Scientist: The target is holo-[acyl-carrier-protein] synthase from Campylobacterota, and the site is a mostly helical patch near its N-terminus.

The target sequence is: MVGIDITSIERIDRIFRQYGMDFLEHFLSAQEIKILESKNLNVASMAGFWAAKEACSKALGVGIGKDLSFLDIIISYTPKKAPLITLTQHKLEKFHINNLALSISHDGGFAIAIVIASFV

The starting nanobody is: EVKLVESGGGLVQPGGSLRLSCAASGFTVSLYHMGWYRQTPGKQRDLVADILVNGILNYGDSVKGRFTISRDNTKNTVYLQMNSLKPEDTAVYYCARRYSFGGIERLYWGQGTQVTVSS

Predicted starting complex, target first:
Amino acid sequence: MVGIDITSIERIDRIFRQYGMDFLEHFLSAQEIKILESKNLNVASMAGFWAAKEACSKALGVGIGKDLSFLDIIISYTPKKAPLITLTQHKLEKFHINNLALSISHDGGFAIAIVIASFV
Amino acid sequence: EVKLVESGGGLVQPGGSLRLSCAASGFTVSLYHMGWYRQTPGKQRDLVADILVNGILNYGDSVKGRFTISRDNTKNTVYLQMNSLKPEDTAVYYCARRYSFGGIERLYWGQGTQVTVSS
């Protein structure tokens, strides 16, 4: 199953300028925020995280809502700086997830994320 | 740990001035909505002034023109300059960090500082 999302960096920048950390805390865990802080709160990276979580919800066929929240979705990086995506253990079991793969790209003022889900 | 420490309160004569300080630690004040509230005994805490992330300032009607909220990002501190003080301004003043997004409102409070305006 494949999910894709495209997110305007300029739109994310406007939201962040209006709401600051309240916006980030809405869709990111403390650990994910620490990752962004290590990148000097780069807005392109914020847009990438947003796109990744939206793409994940689409790959699972449910969208963000009652069955899957932003905070159920966990983004991290390998030592080689490749992005990883997973769910809380409860949600991995609920959705019968075997594997989740993530790719993020930025160009032309947009962040694009693709998530591929395989099921057990 | 998130901490808010108010200082600068005290006893002052009517017409006098005070400057309250709110030193914050554990977060960057410029990335959050910040505000000053006050409470008299038996009443709810009322908004005195706030400064939003985008720089918009709001004031309660009774303090407009007399009080000024500001922040110093290099000191991670929020100030309330209080001029032309009246006996009605006597209260405990609280610094607060406000969360406001997605229909959820939450306030994180400091310990408060007493301001007494009396002759």
């Amino acid at each position: 199953m494949v999910g894709i999302d495209i997110t305007s960096i300029e739109r994310i920048d406007r939201i962040f300028r209006q709401y600051g950390m309240d916006f980030l805390e809405h869709f990111l865990s403390a650990q994910e925020i620490k990752i962004l802080e290590s990148k000097n709160l780069n807005v392109a990276s914020m847009a990438g995280f947003w796109a990744a979580k939206e793409a994940c919800s689409k790959a699972l066929g449910v969208g963000i809502g009652k069955d899957l929240s932003f905070l159920d979705i966990i983004i991290s990086y390998t030592p080689k700086k490749a992005p990883l995506i997973t769910l809380t253990q409860h949600k991995l079991e609920k959705f019968h997830i075997n594997n989740l793969a993530l790719s993020i790209s930025h160009d032309g003022g947009f962040a694009i994320a693709i998530v591929i889900a395989s099921f057990v | 740990e998130v901490k808010l420490v108010e200082s600068g309160g005290g006893l002052v004569q009517p017409g006098g001035s005070l400057r309250l300080s709110c030193a914050a630690s554990g977060f960057t004040v410029s990335l959050y909505h910040m505000g000053w509230y006050r409470q008299t005994p038996g009443k709810q805490r009322d908004l005195v002034a706030d400064i939003l992330v985008n720089g918009i300032l709001n004031y309660g009607d009774s303090v407009k023109g007399r009080f000024t909220i500001s922040r110093d990002n290099t000191k991670n501190t929020v100030y309330l300059q209080m001029n032309s003080l009246k006996p009605e301004d006597t209260a405990v003043y609280y610094c607060a960090r406000r969360y406001s997004f997605g229909g959820i409102e939450r306030l994180y409070w400091g310990q408060g500082t007493q301001v007494t305006v009396s002759s």

How do they meet?

Colleague: Every structure and binding effect here is computed, not measured. Numbering runs sequentially along each chain, without an antibody scheme. In the binder's CDR1, L31 and Y32 rest on target M21. In CDR2, V53 covers target Q18, Y19 and G20. In CDR3, Y99 and S100 meet target D22, while F101 lies against target I15, Y19, D22, F23 and H26.

Scientist: Does the first step, L52N+I104T in the binder, enhance binding?

Colleague: No, it sharply reduces predicted binding. Neither original residue holds a steady contact, and the variant cannot be placed reliably, so contacts don't explain the loss.

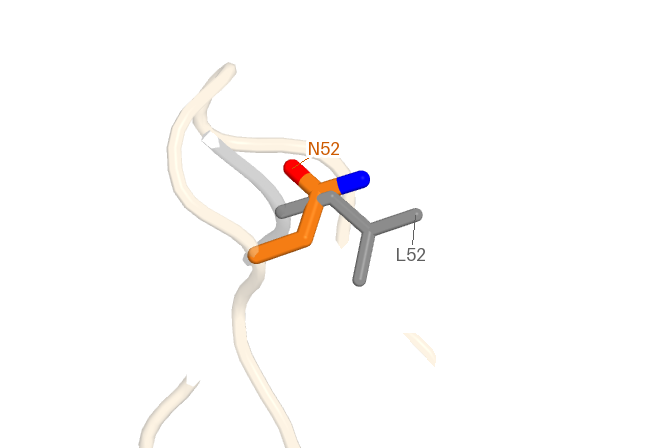
L52N, with no target residue near enough to draw; close-ups show old side chains gray, new ones orange and target residues blue. Dashes in these pictures mark polar contacts in a single prediction; some don't hold up in repeat predictions, and the text doesn't count them.

Scientist: Does H33L+L52N+I104T hurt or help?

Colleague: It helps, by prediction, and becomes the working design. Where H33 only grazes the target, L33 packs against its Q18 and Y19. Binder N52 and T104 hydrogen-bond to target Q18 and H26 respectively, and CDR2 gains target R17, though S100 and F101 lose target D22. Only H33L separates this from the previous step, so leucine makes the difference here, perhaps by fitting the tyrosine ring better.

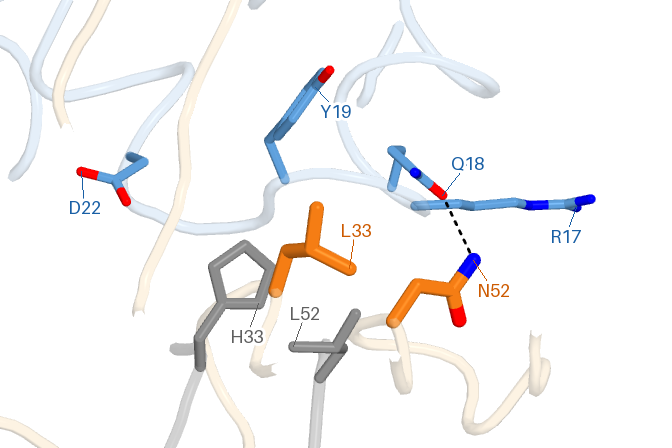
H33L and L52N with target R17, Q18, Y19 and D22.

Scientist: Is binding lower or higher after L33H+G102A?

Colleague: Much lower, as modelled, with no dependable pose. Binder G102 only brushes target H26, so losing leucine's packing on target Q18 and Y19 is the likelier cause, echoing the first step.

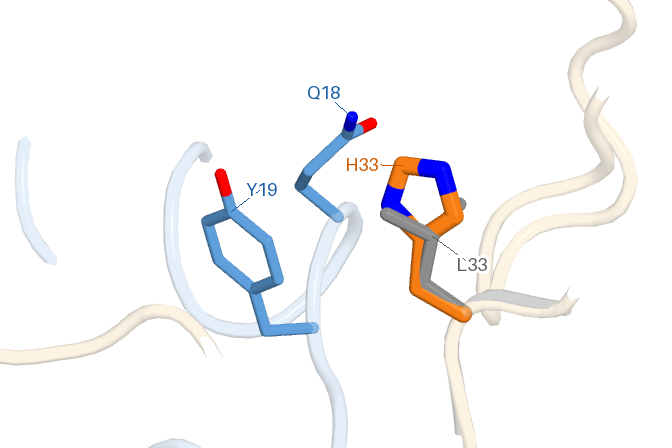
L33H laid onto the earlier pose, with target Q18 and Y19.

Scientist: I need something at least as good as the working design. Does L31K+L33G+V53T clear that bar?

Colleague: No, it is predicted to fall far short, and its placement is uncertain. Hydrophobic side chains facing target M21, Q18, Y19 and G20 become charged, absent or polar, and any could be responsible.

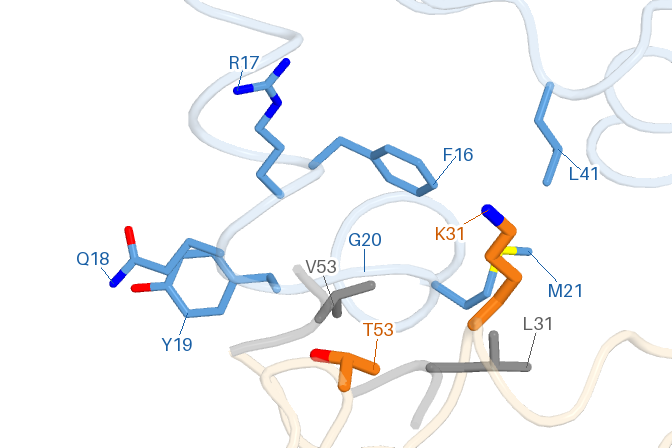
L31K and V53T with target F16 through M21 and L41.

Scientist: Quick check on L33G+Y99L+S100D: gain, loss, or wash?

Colleague: A large predicted loss, with no clear pose. Besides L33, the binder loses Y99, which spans target Y19, D22, F23 and H26 and hydrogen-bonds to that histidine. The new aspartate may also repel target D22.

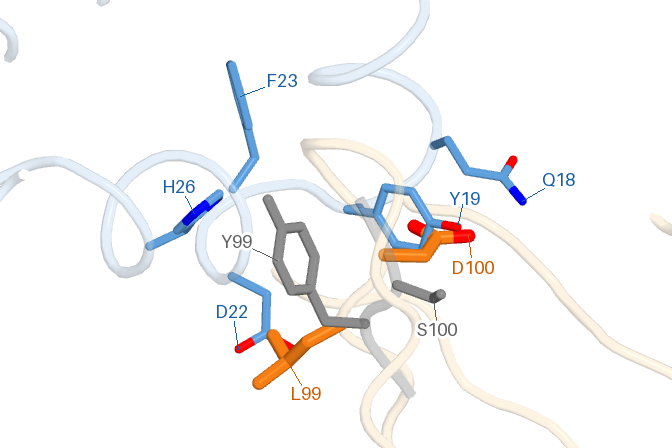
Y99L and S100D laid onto the earlier pose, with target Y19, D22, F23 and H26.

Scientist: Does S100N+R106Y bind less or more avidly?

Colleague: Far less avidly, the prediction says, leaving the pose unresolved. Binder S100 bonds to target Y19 through backbone, while R106 forms a salt bridge with target D22. Tyrosine cannot supply that charge, a plausible cause.

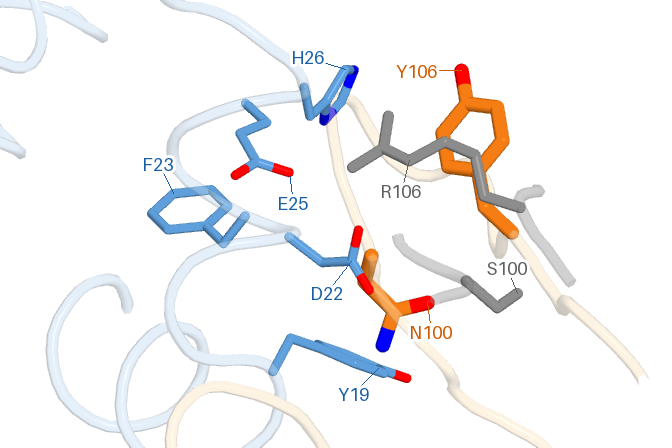
R106Y and S100N laid onto the earlier pose, with target Y19, D22 and H26.

Scientist: Does L33H+N52L+S100N enhance binding?

Colleague: No, computed binding drops steeply as contacts revert toward the starting arrangement. Binder H33 merely skims target Q18, Y19 and D22, L52 loses the hydrogen bond to target Q18, and N100's backbone bond goes to target D22 instead of Y19.

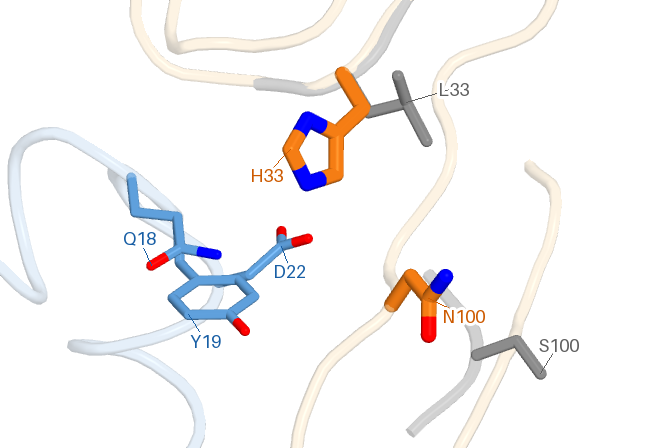
L33H and S100N with target Q18, Y19 and D22, the old binder laid onto the new pose.

Scientist: Does L31D+R98K hurt or help?

Colleague: Neither, in the prediction, so the working design stays. Binder D31 keeps both the packing and the backbone hydrogen bond with target M21, suggesting that leucine is dispensable there. Binder position 98 hardly reaches the target either way.

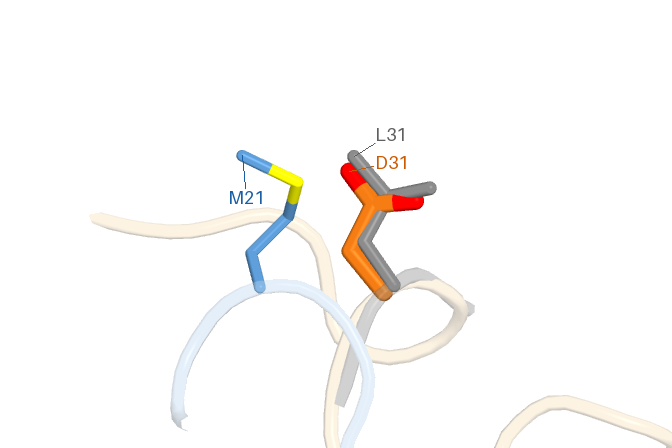
L31D with target M21.

Scientist: Is binding lower or higher after V53A+F101Y?

Colleague: Predicted binding is far lower, with no trustworthy pose. Binder V53 touches target R17 and G20, while F101 sits among target I15, Y19, F23 and W50. An added hydroxyl may suit that hydrophobic patch poorly, though this step doesn't separate the substitutions.

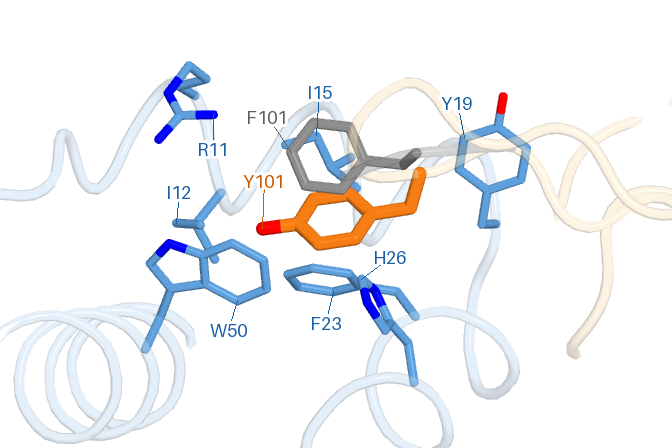
F101Y laid onto the earlier pose, with target I15, Y19, F23 and W50.

Scientist: Does V53S+S100I at least match the working design?

Colleague: No, it is expected to fall well short, and its contacts are uncertain. Serine puts a polar group by target G20, and branched isoleucine might disturb the backbone bond to target Y19.

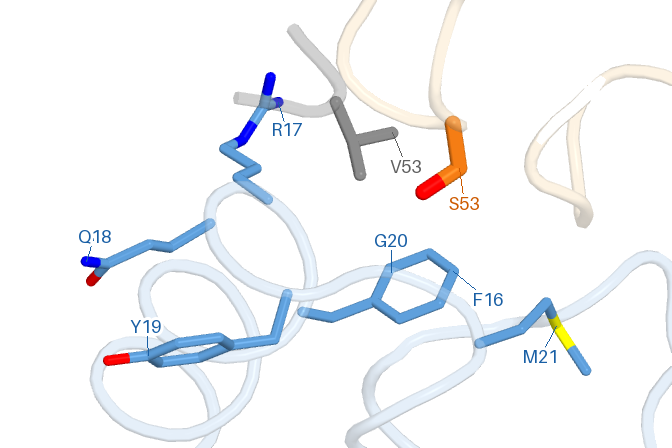
V53S with target F16 through M21.

Scientist: L33I+V53I+R106K: gain, loss, or wash?

Colleague: A heavy computed loss, without a settled pose. These substitutions are conservative, so shape may matter against target Q18, Y19 and G20, or lysine may fail to reproduce arginine's hold on both the side chain and backbone of target D22.

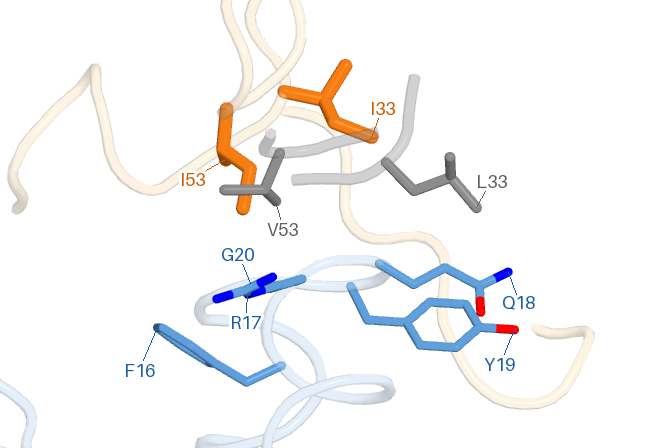
V53I and L33I with target F16 through G20.

Scientist: Would L33R+N52P bind less or more avidly?

Colleague: Much less avidly, as predicted, and no reliable arrangement emerges. Arginine brings charge where leucine lies against target Q18 and Y19, and proline cannot replace asparagine's hydrogen bond to that glutamine.

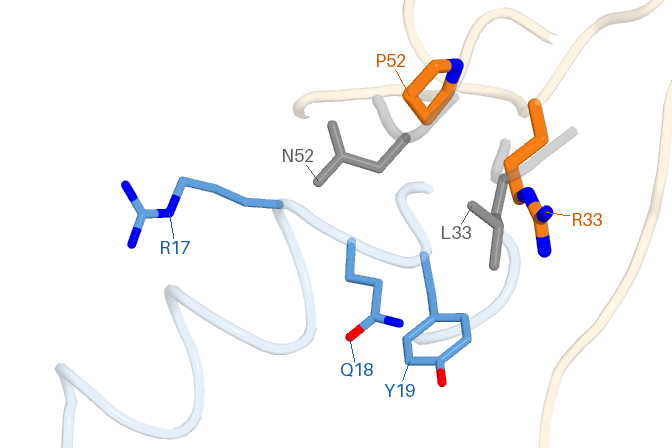
N52P and L33R with target R17, Q18 and Y19.

Scientist: Does L33R+N52S+N54G improve binding?

Colleague: No, it greatly reduces modelled binding. Binder R33 keeps target Y19 but loses Q18, which S52 touches without a hydrogen bond. G54 gains a backbone bond to target R17, but binder R97 loses its salt bridges to target D22 and E25, suggesting the disruption spreads.

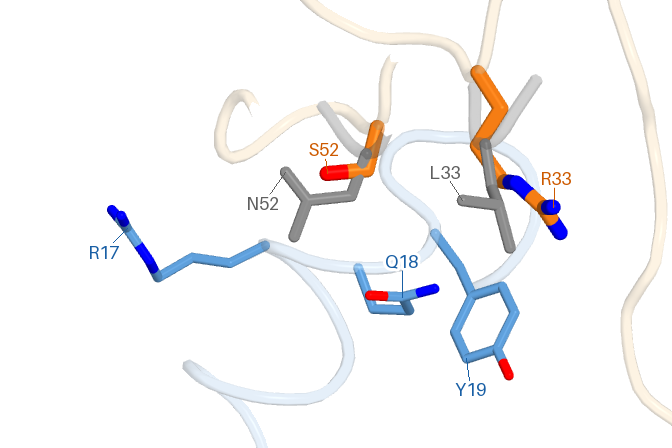
N52S and L33R with target R17, Q18 and Y19.

Scientist: Tell me whether L33A+R97F+Y99L hurts or helps.

Colleague: It hurts predicted binding badly, leaving the pose in doubt. It removes the charge bridging target D22 and E25 and shrinks two side chains lying on target Y19. Their shares of the loss are unknown.

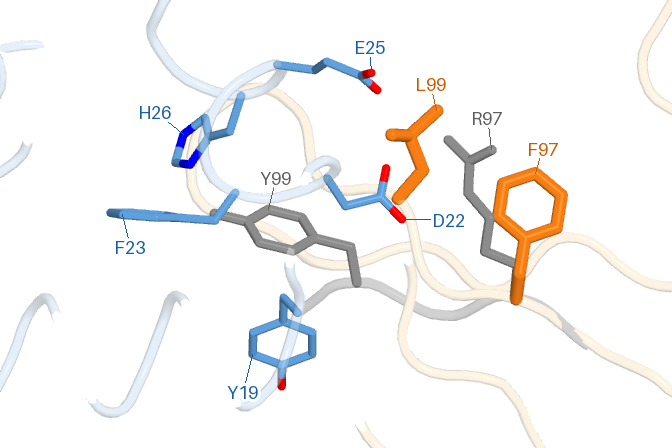
Y99L and R97F laid onto the earlier pose, with target Y19, D22, E25 and H26.

Scientist: Lower or higher after N52S+R98S?

Colleague: Far lower by prediction, with no convincing placement. Serine may be too short to keep the hydrogen bond to target Q18. Binder R98 scarcely meets the target, though it could support its own loop.

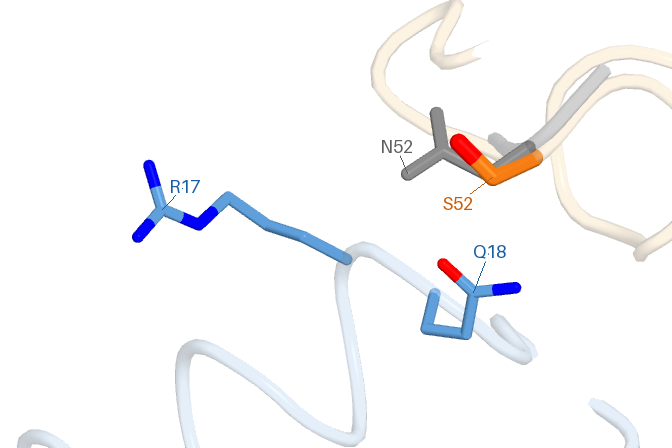
N52S with target R17 and Q18.

Scientist: Does N52E+V53E clear the working design's bar?

Colleague: No, its computed binding falls far below, and the geometry is unclear. Two long acidic side chains may be hard to accommodate where CDR2 presses against target R17, Q18 and G20.

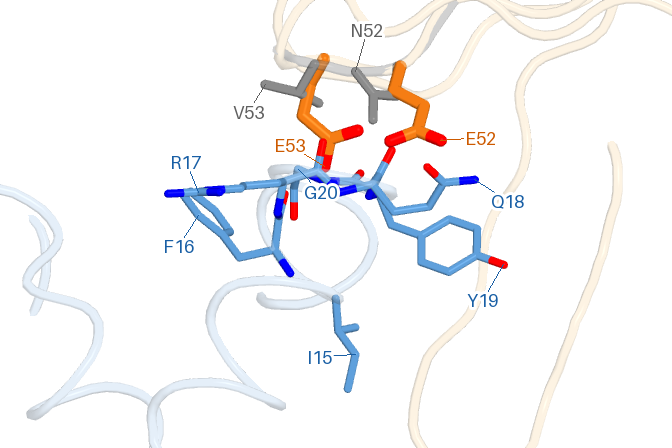
V53E and N52E laid onto the earlier pose, with target I15 through G20.

Scientist: And G102A+L107D: gain, loss, or wash?

Colleague: A predicted gain, and the new working design. Where G102 just brushes target H26, A102 rests on target W50, plausibly extending the hydrophobic contact with its methyl group. Binder position 107 has no steady contact before or after, but its contribution can't be excluded.

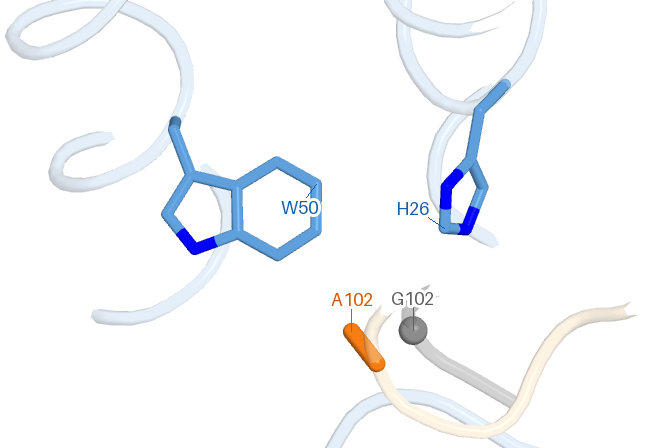
G102A with target H26 and W50.

Scientist: Does V53A+N54A+E105K bind less or more avidly?

Colleague: More avidly, as modelled, so it is carried forward. Beforehand, binder V53 rests on target G20 and N54 only grazes target R17. Now A53 makes backbone-to-backbone hydrogen bonds with target R17 and Q18, and A54 bonds likewise to R17 and packs against it. Smaller side chains may let the backbones approach. Binder position 105 stays without steady contact, and no substitution earns sole credit. V53A's presence here also points to F101Y in their earlier joint loss.

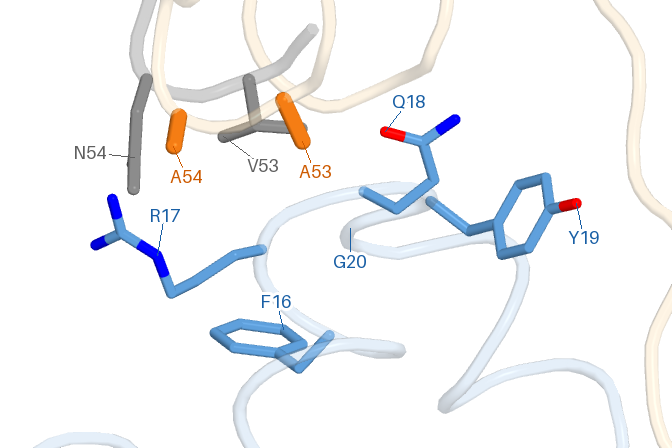
V53A and N54A with target F16 through G20.

Scientist: Which design is best overall?

Colleague: The one carrying H33L+L52N+V53A+N54A+G102A+I104T+E105K+L107D, predicted to bind far better than the start, with a confidently modelled interface.

Its sequence is: EVKLVESGGGLVQPGGSLRLSCAASGFTVSLYLMGWYRQTPGKQRDLVADINAAGILNYGDSVKGRFTISRDNTKNTVYLQMNSLKPEDTAVYYCARRYSFAGTKRDYWGQGTQVTVSS

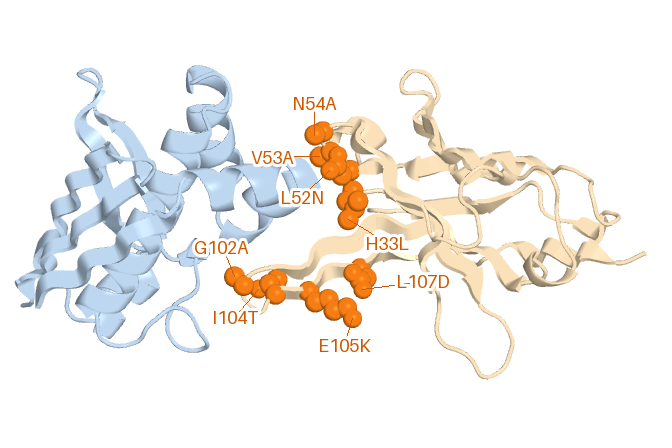
The final complex, target pale blue and binder pale orange, with side chains that differ from the start as orange spheres.

Scientist: What does this target want from a binder?

Colleague: In CDR1, the predictions favor backbone pairing from position 31 to target M21, Y32 hydrogen-bonding to target E25, and leucine at 33 against target Q18 and Y19. In CDR2, they favor N52 bonding to target Q18, then small alanines at 53 and 54 pairing with the target's backbone.

In CDR3, they favor arginines at 97 and 106 for the target's acidic D22 and E25 patch, Y99 and T104 bonding to target H26, and nonpolar F101 and A102 by target W50.

They argue against histidine at binder position 33. Less certainly, since those substitutions come in groups, they disfavor other replacements for that leucine, polar residues at 53, a hydroxyl at 101, and giving up Y99 or either salt-bridging arginine.